The antibody Fv covered a largely helical surface of a bacterial DNA-binding protein, where aromatic and aliphatic side chains lay among charged ones. All structures and outcomes here were computed, so they are predictions of binding rather than measurements.

Target: MEILTPKEASELLKISEYTVLDYARKGKIPARKVANRWRFSKDELIGWFGAPALDILLKEAEQEYREGKTVRLWPSEQ

Starting design: VH: QVQLVQSGAEVKKPGASVKVSCKASGYNFLLNEAVWVRQAPGQGLEWMGDLVLLRGIPFYSENFKGRVTMTRDTSTSTVYMELSSLRSEDTAVYYCAREKLFDFFLTHWGQGTLVTVSS VL: DIQMTQSPSSLSASVGDRVTITCQASQDIGGYLSWYQQKPGKAPKLLIYYVDKLADGVPSRFSGSGSGQDYTLTISSLQPEDFATYYCLQSFSLENTFGQGTKLEIK

Folding the sequences together gives this model.
Amino acid sequence: MEILTPKEASELLKISEYTVLDYARKGKIPARKVANRWRFSKDELIGWFGAPALDILLKEAEQEYREGKTVRLWPSEQ
Amino acid sequence: QVQLVQSGAEVKKPGASVKVSCKASGYNFLLNEAVWVRQAPGQGLEWMGDLVLLRGIPFYSENFKGRVTMTRDTSTSTVYMELSSLRSEDTAVYYCAREKLFDFFLTHWGQGTLVTVSS
Amino acid sequence: DIQMTQSPSSLSASVGDRVTITCQASQDIGGYLSWYQQKPGKAPKLLIYYVDKLADGVPSRFSGSGSGQDYTLTISSLQPEDFATYYCLQSFSLENTFGQGTKLEIK
């Protein structure tokens, strides 16, 4: 089982690290807090979304990045 | 075409509950959040909470925690907001709004549902 | 909670005027700010997201700017159809907060 940091989950989901942490704190994605740090199971994240839903989300994120329509395009703000 | 169509106006007595529905069409229902916002007569907008539609996971404003329940029915692409223990100050127009999963702005809004609480 | 203070609360202006509406957050909100227009009897409508990005179909006379705690909506040449109330929304914190609104009246 591969365990991810917030940055690694951010890269997997193609969203800002801020978004990963916001969703974790709200209980909106599977996450555990270990020693006051957020950790994510890669398999749990993929299973939580399901492969078809995740594929759609990743394709949409890539298109928004190319079009300059998202805060995710300014990582210096995160 | 993206649409959010809400249920009709309601009149309630204090202490009752109201459940407002919001039927979504024109987008991938599960890859969104539903947000509920209300507006009392002559007043501004008040954020009530949101619901991740993929898993039905809500997050409620502290102002409504304990009185609000947000749910969805994936088979009909419909979201619901239920507010209990109604008071006269709950008289408002209640809006549902679309927020794409992982985005932080409200792209589309329902037409609003007037809920009147009077004795 | 993050408080959003809009200024002014109401404003009268003439067609063709440049109008500026501000939102001040009680803390840095990192650009998680959107603007909404609401006409009487209608649902709000998204104008601007992520500070300065125009929503589809919104005229180019609308623009947004700002960072940190201070954000601005500008209408470069006011049109009669711009009579409305304008709201900012911060979506940085767990609990999202609207500003109290700015009512824009056309002289």
């Amino acid at each position: 089982m591969e365990i991810l940091t917030p940055k690694e989950a951010s890269e997997l989901l193609k969203i800002s690290e801020y978004t990963v942490l916001d969703y974790a704190r709200k209980g909106k994605i599977p996450a555990r807090k270990v020693a006051n740090r957020w950790r994510f199971s890669k398999d749990e994240l993929i299973g939580w979304f399901g492969a078809p839903a995740l594929d759609i989300l990743l394709k949409e994120a890539e298109q928004e990045y190319r079009e300059g329509k998202t805060v995710r395009l300014w990582p210096s703000e995160q | 075409q993206v649409q959010l169509v809400q249920s009709g106006a309601e009149v309630k007595k204090p202490g009752a509950s109201v459940k407002v529905s919001c039927k979504a069409s024109g987008y991938n229902f599960l890859l969104n959040e539903a947000v509920w916002v209300r507006q009392a007569p002559g007043q501004g907008l008040e954020w009530m909470g949101d619901l991740v539609l993929l898993r039905g996971i809500p997050f409620y404003s502290e102002n409504f925690k304990g009185r609000v329940t947000m749910t969805r029915d994936t088979s009909t692409s419909t979201v619901y907001m239920e507010l209990s223990s109604l008071r006269s100050e709950d008289t408002a127009v209640y809006y549902c709004a679309r927020e794409k999963l992982f985005d932080f702005f409200l792209t589309h809004w329902g037409q609003g549902t007037l809920v009147t609480v009077s004795s | 909670d993050i408080q959003m203070t809009q200024s002014p609360s109401s404003l009268s202006a003439s067609v063709g005027d440049r109008v500026t509406i501000t939102c001040q957050a009680s803390q840095d909100i990192g650009g998680y700010l959107s603007w909404y227009q609401q006409k009487p009897g209608k649902a709000p409508k998204l104008l601007i997201y992520y500070v300065d990005k125009l929503a589809d179909g919104v005229p180019s006379r609308f623009s947004g700017s700002g960072s940190g705690q201070d954000y601005t909506l500008t209408i470069s040449s006011l049109q009669p159809e711009d009579f409305a109330t304008y709201y900012c929304l911060q979506s940085f914190s767990l609990e999202n907060t609207f500003g109290q609104g700015t009512k824009l009246e056309i002289k």

Numbering runs sequentially along each chain, not by an antibody scheme. Binder residues are marked heavy-chain or light-chain, and each round was compared with the parent sequence, the best design up to then.

Round 1 tested heavy-chain D103L, and predicted affinity decreased sharply. This CDR-H3 aspartate had formed a salt bridge with target R72, despite lying near the like-charged E64. Leucine cannot pair with arginine that way, but the variant had no reliable pose in which to trace the loss.

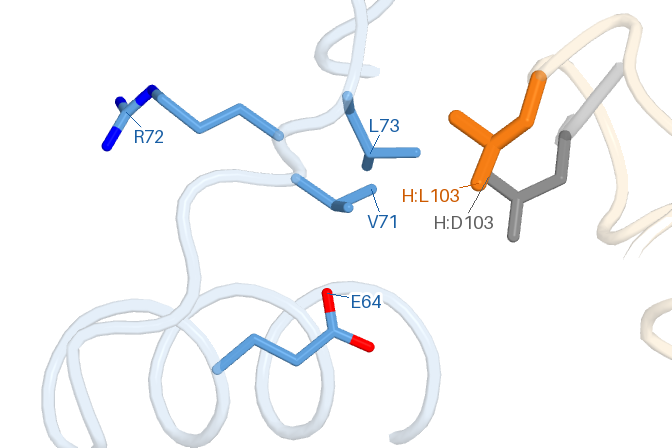
Heavy-chain D103L near target E64, V71 and R72, with the old side chain gray, the new one orange and target residues blue. Each close-up shows one of several predicted models, with close polar atoms joined by dashes; only those that persist from model to model count as bonds in the text.

In round 2, heavy-chain I57V was predicted to bind more weakly. The CDR-H2 isoleucine had rested against target K28 and W48, whereas valine, one carbon smaller, reached only K28. Light-chain L94 also lost target R25. Reduced nonpolar contact was a plausible cause.

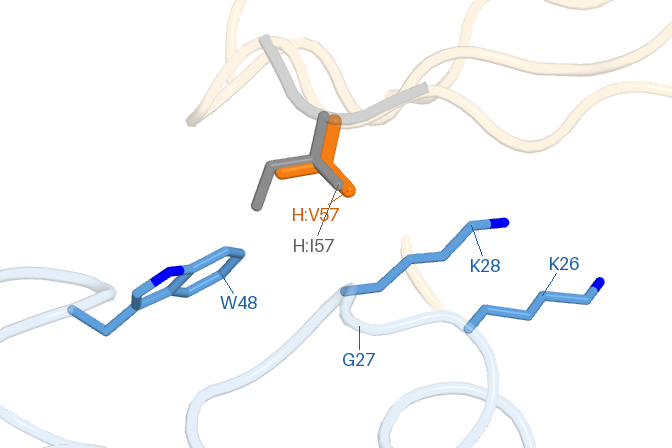
Heavy-chain I57V beside target K28 and W48.

Round 3 combined heavy-chain F104S with light-chain F92W, and predicted affinity increased. The CDR-H3 phenylalanine had lain on target Y18 and T19, while serine only grazed D22 and K26. In CDR-L3, tryptophan moved the side-chain contact and backbone hydrogen bond from target Y18 to R25. The whole pose shifted, with heavy-chain V52 taking up target W48 as heavy-chain I57 left it. Neither substitution could be credited alone, and both entered the parent sequence.

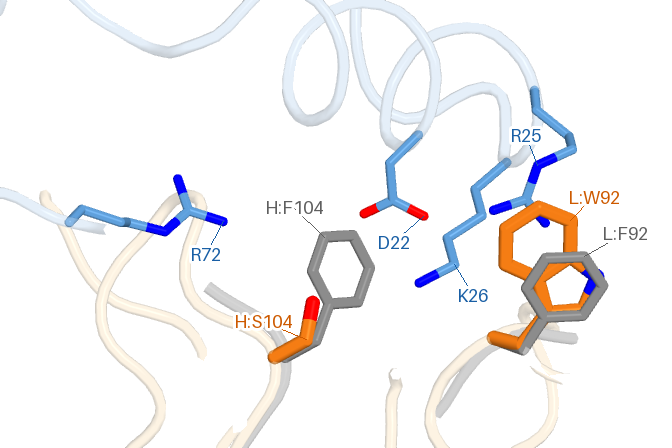
Heavy-chain F104S and light-chain F92W near target D22, R25 and K26, with the old binder laid onto the new pose.

Heavy-chain L31P and light-chain Y32W, paired in round 4, were predicted to bind far more weakly. Proline kept the CDR-H1 leucine's contacts with target I56 and L57, and the CDR-L1 tryptophan added target Y18 to the tyrosine's contact with D22. These contacts did not explain the decline, and the two effects could not be separated.

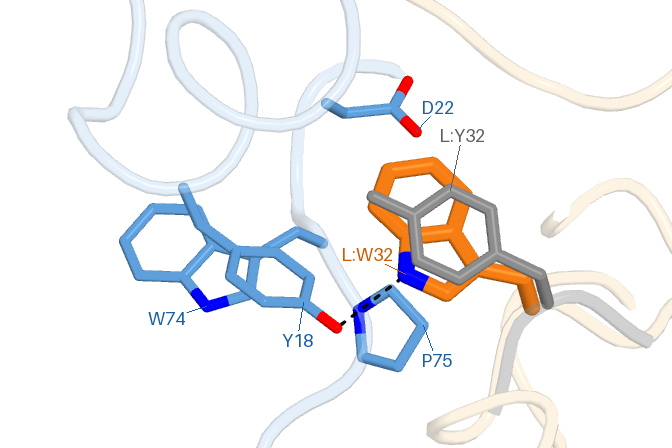
Light-chain Y32W beside target Y18, D22 and W74.

With heavy-chain L54K in round 5, predicted affinity decreased steeply. The CDR-H2 leucine had sat against target W48 and F49, and the lysine variant gave no trustworthy pose. A charged group was probably a poor match for that aromatic patch.

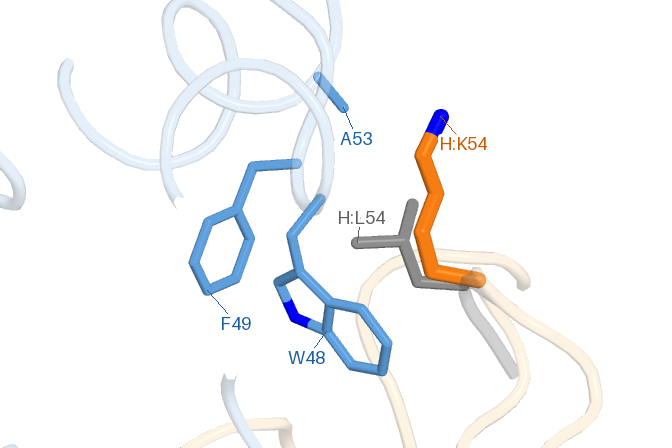
Heavy-chain L54K near target W48, F49 and A53.

Round 6 introduced heavy-chain K100R, which was predicted to bind more tightly. Arginine preserved this CDR-H3 position's salt bridge with target E64, although it came near the positive R72, and light-chain Y49 gained contact with target V71. The broad guanidinium group may have suited the glutamate better. The substitution was kept.

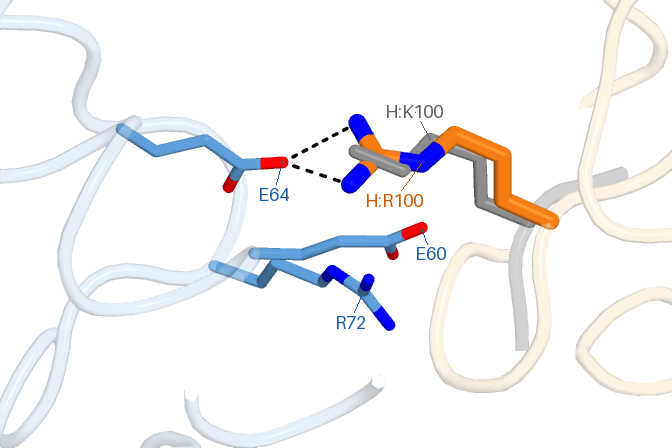
Heavy-chain K100R among target E60, E64 and R72.

Light-chain W92F, the reversion in round 7, left predicted affinity about the same. Tryptophan's contact and backbone hydrogen bond with target R25 gave way to glancing contacts with D22, R25 and K26. The larger ring therefore seemed dispensable here, hinting that heavy-chain F104S had mattered more in round 3. The parent sequence retained tryptophan.

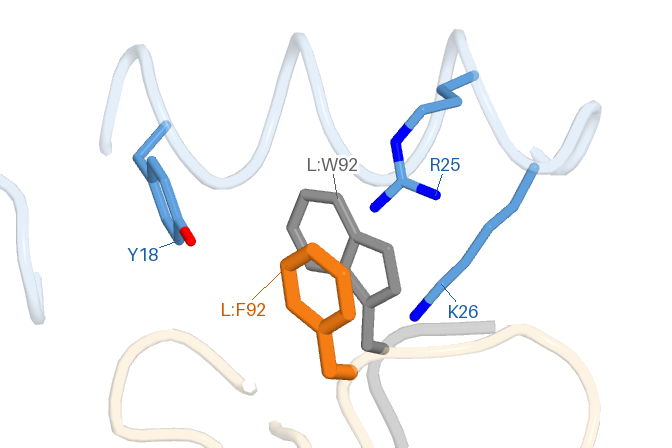
Light-chain W92F near target Y18, R25 and K26.

Round 8 tried heavy-chain L31P alone, and predicted affinity decreased greatly. Proline again touched target I56 and L57, but light-chain G30 lost its backbone hydrogen bond to target Y18. Proline's restricted backbone may have disturbed the fit of CDR-H1. This substitution could also have accounted for round 4, leaving the effect of light-chain Y32W unknown.

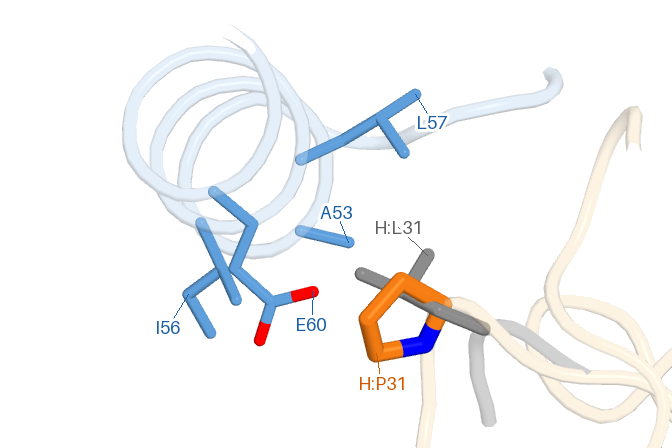
Heavy-chain L31P beside target A53, I56 and L57.

The heavy-chain L54F variant of round 9 was predicted to bind much more weakly. Phenylalanine touched target F49 but lost W48, as did heavy-chain V52, and light-chain contacts with target Y18 and V71 disappeared. Hydrophobicity alone was evidently insufficient, and the flat ring probably fitted less well than branched leucine.

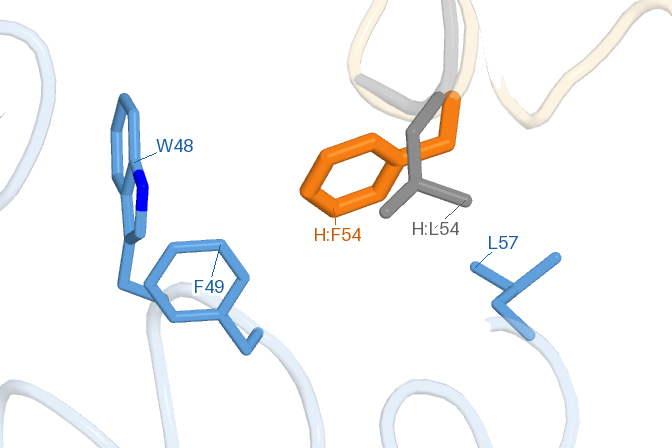
Heavy-chain L54F near target W48 and F49, with the old binder laid onto the new pose.

For heavy-chain L31Y with heavy-chain F59L in round 10, predicted affinity decreased markedly. The original leucine had contacted target I56 and L57, and the CDR-H2 phenylalanine had lain against target K28. Crowding at the first site or lost contact at the second was possible, but no dependable pose emerged to distinguish them.

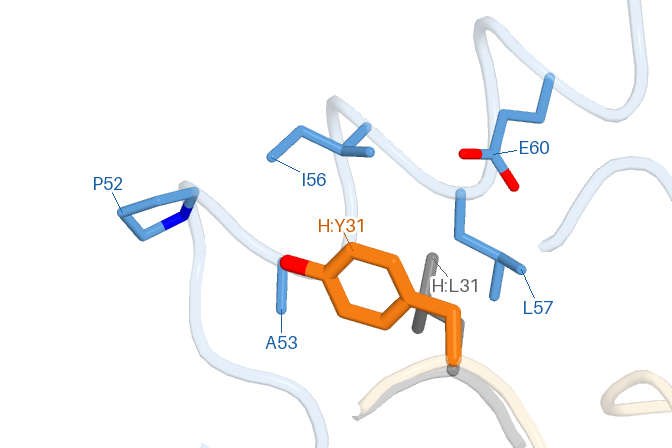
Heavy-chain L31Y near target A53, I56, L57 and E60.

Round 11 brought together heavy-chain E33P and heavy-chain R100Y, and the design was predicted to bind far more weakly. The CDR-H1 glutamate had hydrogen-bonded to target Y23 and paired with K28, while the arginine had paired with target E64. Removing both salt bridges was a likely cause, although the pose was uncertain and neither substitution was isolated.

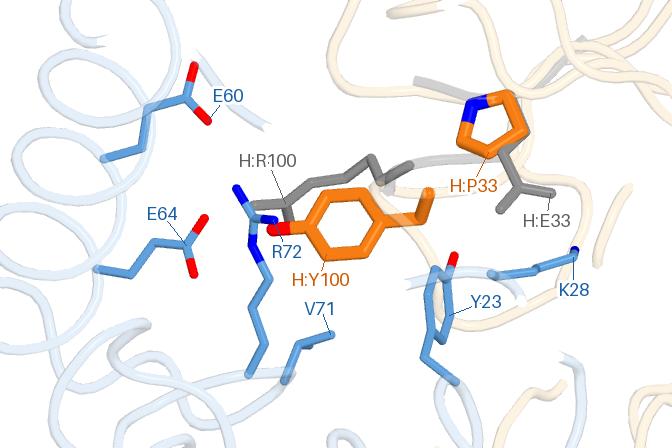
Heavy-chain E33P and R100Y near target Y23, K28 and E64, with the variant laid onto the earlier design's pose.

Predicted affinity decreased substantially with heavy-chain L54Y in round 12. Tyrosine hydrogen-bonded to the backbone of target F49 and touched F49 and A53, but gave up leucine's contact with W48. With lysine and both aromatic replacements faring badly, the site appeared to favor a medium-sized aliphatic side chain.

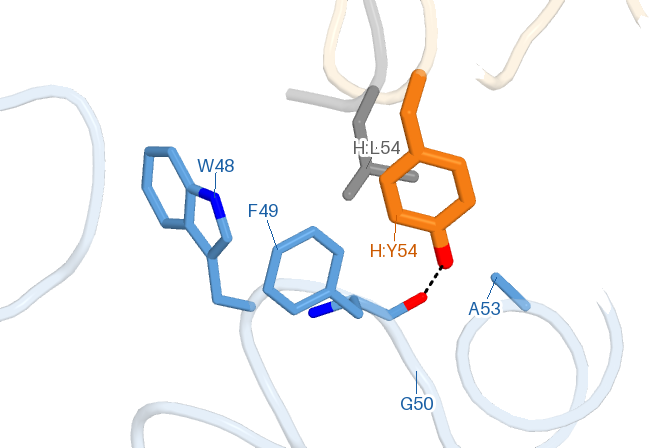
Heavy-chain L54Y beside target W48, F49 and A53.

In round 13, heavy-chain R55I made little difference to predicted affinity. The CDR-H2 arginine had lain on target W48 and hydrogen-bonded to its backbone, whereas isoleucine made nonpolar contacts with W48 and F49. As the pose shifted, heavy-chain L54 exchanged target W48 for A53 and I56. Gains and losses may have balanced, and arginine stayed.

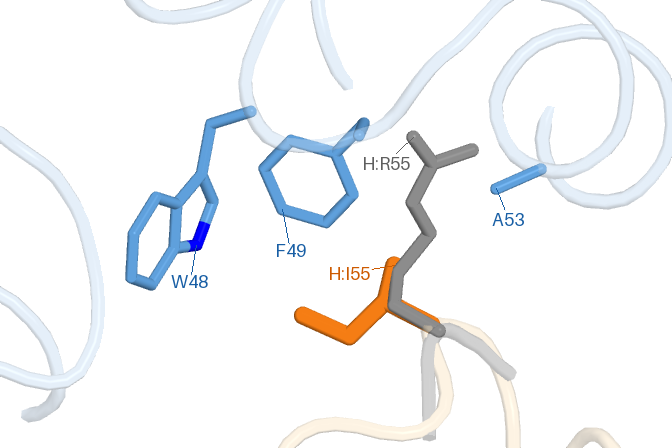
Heavy-chain R55I near target W48, F49 and A53, with the old binder laid onto the new pose.

Round 14 made the light-chain Y32L substitution, and predicted affinity increased. Tyrosine had touched target Y18 and D22, while leucine kept only Y18, and heavy-chain F102 gained contact with target R72. The smaller side chain may have let the neighboring CDR-H3 settle more closely. This variant became the parent sequence.

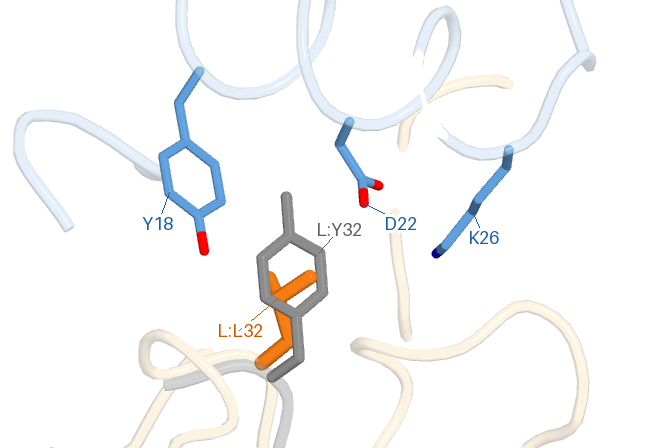
Light-chain Y32L beside target Y18, D22 and K26.

Heavy-chain D103L returned in round 15 and was predicted to bind more weakly. By then the aspartate only brushed target Y23, V71 and R72. Leucine made fuller contact with V71 and R72, but heavy-chain R100 and F102 lost their contacts with R72, and heavy-chain L101 lost its backbone hydrogen bond to it. Even without its earlier salt bridge, aspartate may have helped keep that arginine against the loop.

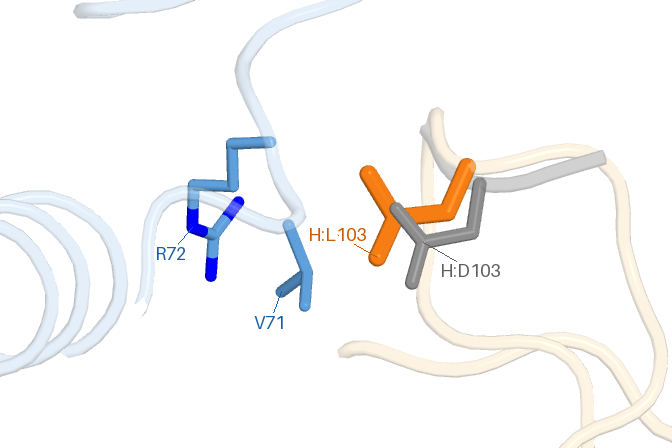
Heavy-chain D103L beside target V71 and R72.

Heavy-chain F102M followed in round 16, with a large decrease in predicted affinity. This CDR-H3 phenylalanine had nestled among target I15, T19, Y23, I29, F49, L57 and R72. Methionine retained the backbone hydrogen bond to Y23 and contacts with I15, T19 and Y23, but lost the rest. Its slender, flexible chain probably underfilled the pocket.

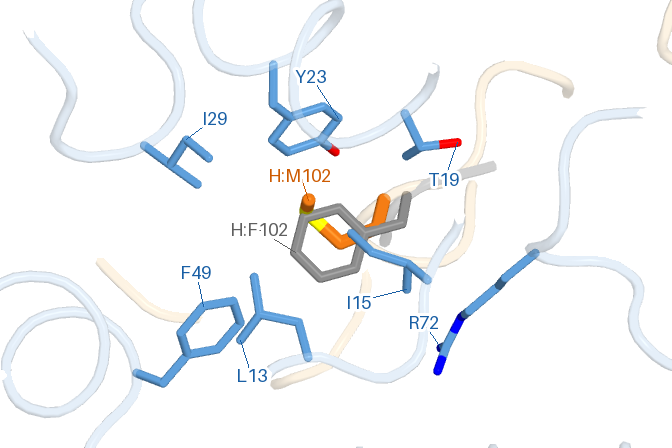
Heavy-chain F102M among target I15, T19, Y23, I29, F49 and R72.

Round 17 tested heavy-chain L31R, which was predicted to bind much more weakly. Arginine gained a salt bridge with target E60 and kept L57, but lost I56. Heavy-chain F102 also lost target L57, and heavy-chain R100 lost R72. The new ion pair apparently could not replace leucine's close nonpolar fit.

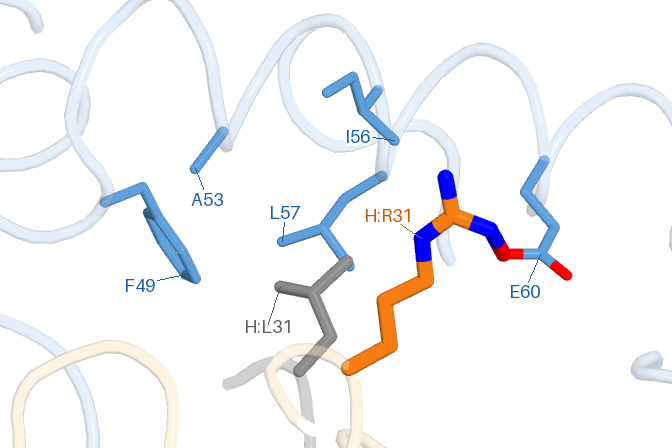
Heavy-chain L31R near target I56, L57 and E60.

With heavy-chain N28F in round 18, predicted affinity increased. The CDR-H1 asparagine had only skimmed target I56 and E60, whereas phenylalanine lay against A53 and I56. Heavy-chain L31 also gained target F49, and heavy-chain V52 gained target K28. The ring probably extended the hydrophobic interface along the helix, and it was kept.

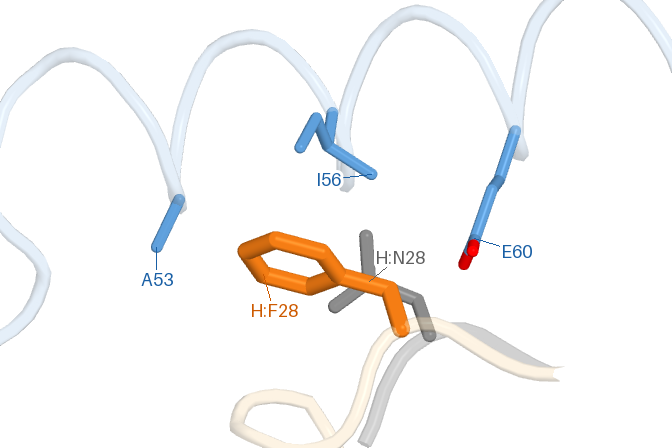
Heavy-chain N28F beside target A53, I56 and E60.

The best design overall carried heavy-chain N28F, K100R and F104S, with light-chain Y32L and F92W. It had a confidently modelled interface and was predicted to bind far more tightly than the starting design.

Final design: VH: QVQLVQSGAEVKKPGASVKVSCKASGYFFLLNEAVWVRQAPGQGLEWMGDLVLLRGIPFYSENFKGRVTMTRDTSTSTVYMELSSLRSEDTAVYYCARERLFDSFLTHWGQGTLVTVSS VL: DIQMTQSPSSLSASVGDRVTITCQASQDIGGLLSWYQQKPGKAPKLLIYYVDKLADGVPSRFSGSGSGQDYTLTISSLQPEDFATYYCLQSWSLENTFGQGTKLEIK

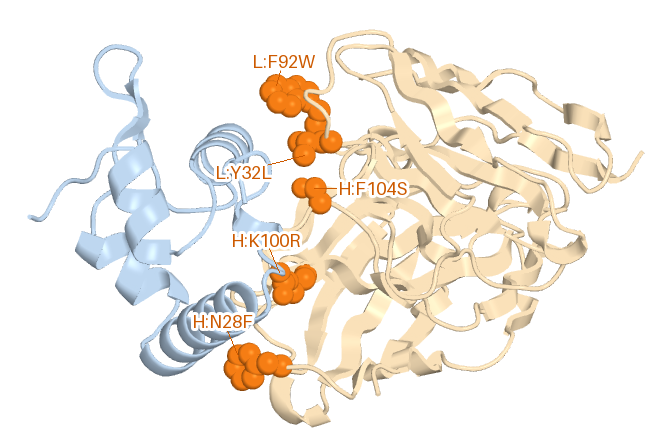
The final complex, with the target pale blue, the binder pale orange and side chains that differ from the start as orange spheres.

For this target, the predictions favored well-fitted nonpolar side chains. Heavy-chain F102 filled the pocket around target Y23 and F49, heavy-chain L54 met target W48 and F49, and heavy-chain L31 and F28 covered the helix around target I56. Smaller residues were favored at light-chain 32, where leucine met target Y18 and W74, and possibly at heavy-chain 104. Among charged residues, the models favored heavy-chain R100 opposite target E64 and heavy-chain D103 near target R72. Heavy-chain E33 and D50 paired with target K28, though neither was tested alone.

Heavy-chain 55 and light-chain 92 tolerated the alternatives tried. The predictions argued against proline or arginine at heavy-chain 31, lysine or aromatic rings at heavy-chain 54, methionine at heavy-chain 102 and leucine at heavy-chain 103. They also argued against gaining a hydrogen bond or salt bridge at the expense of an established hydrophobic fit.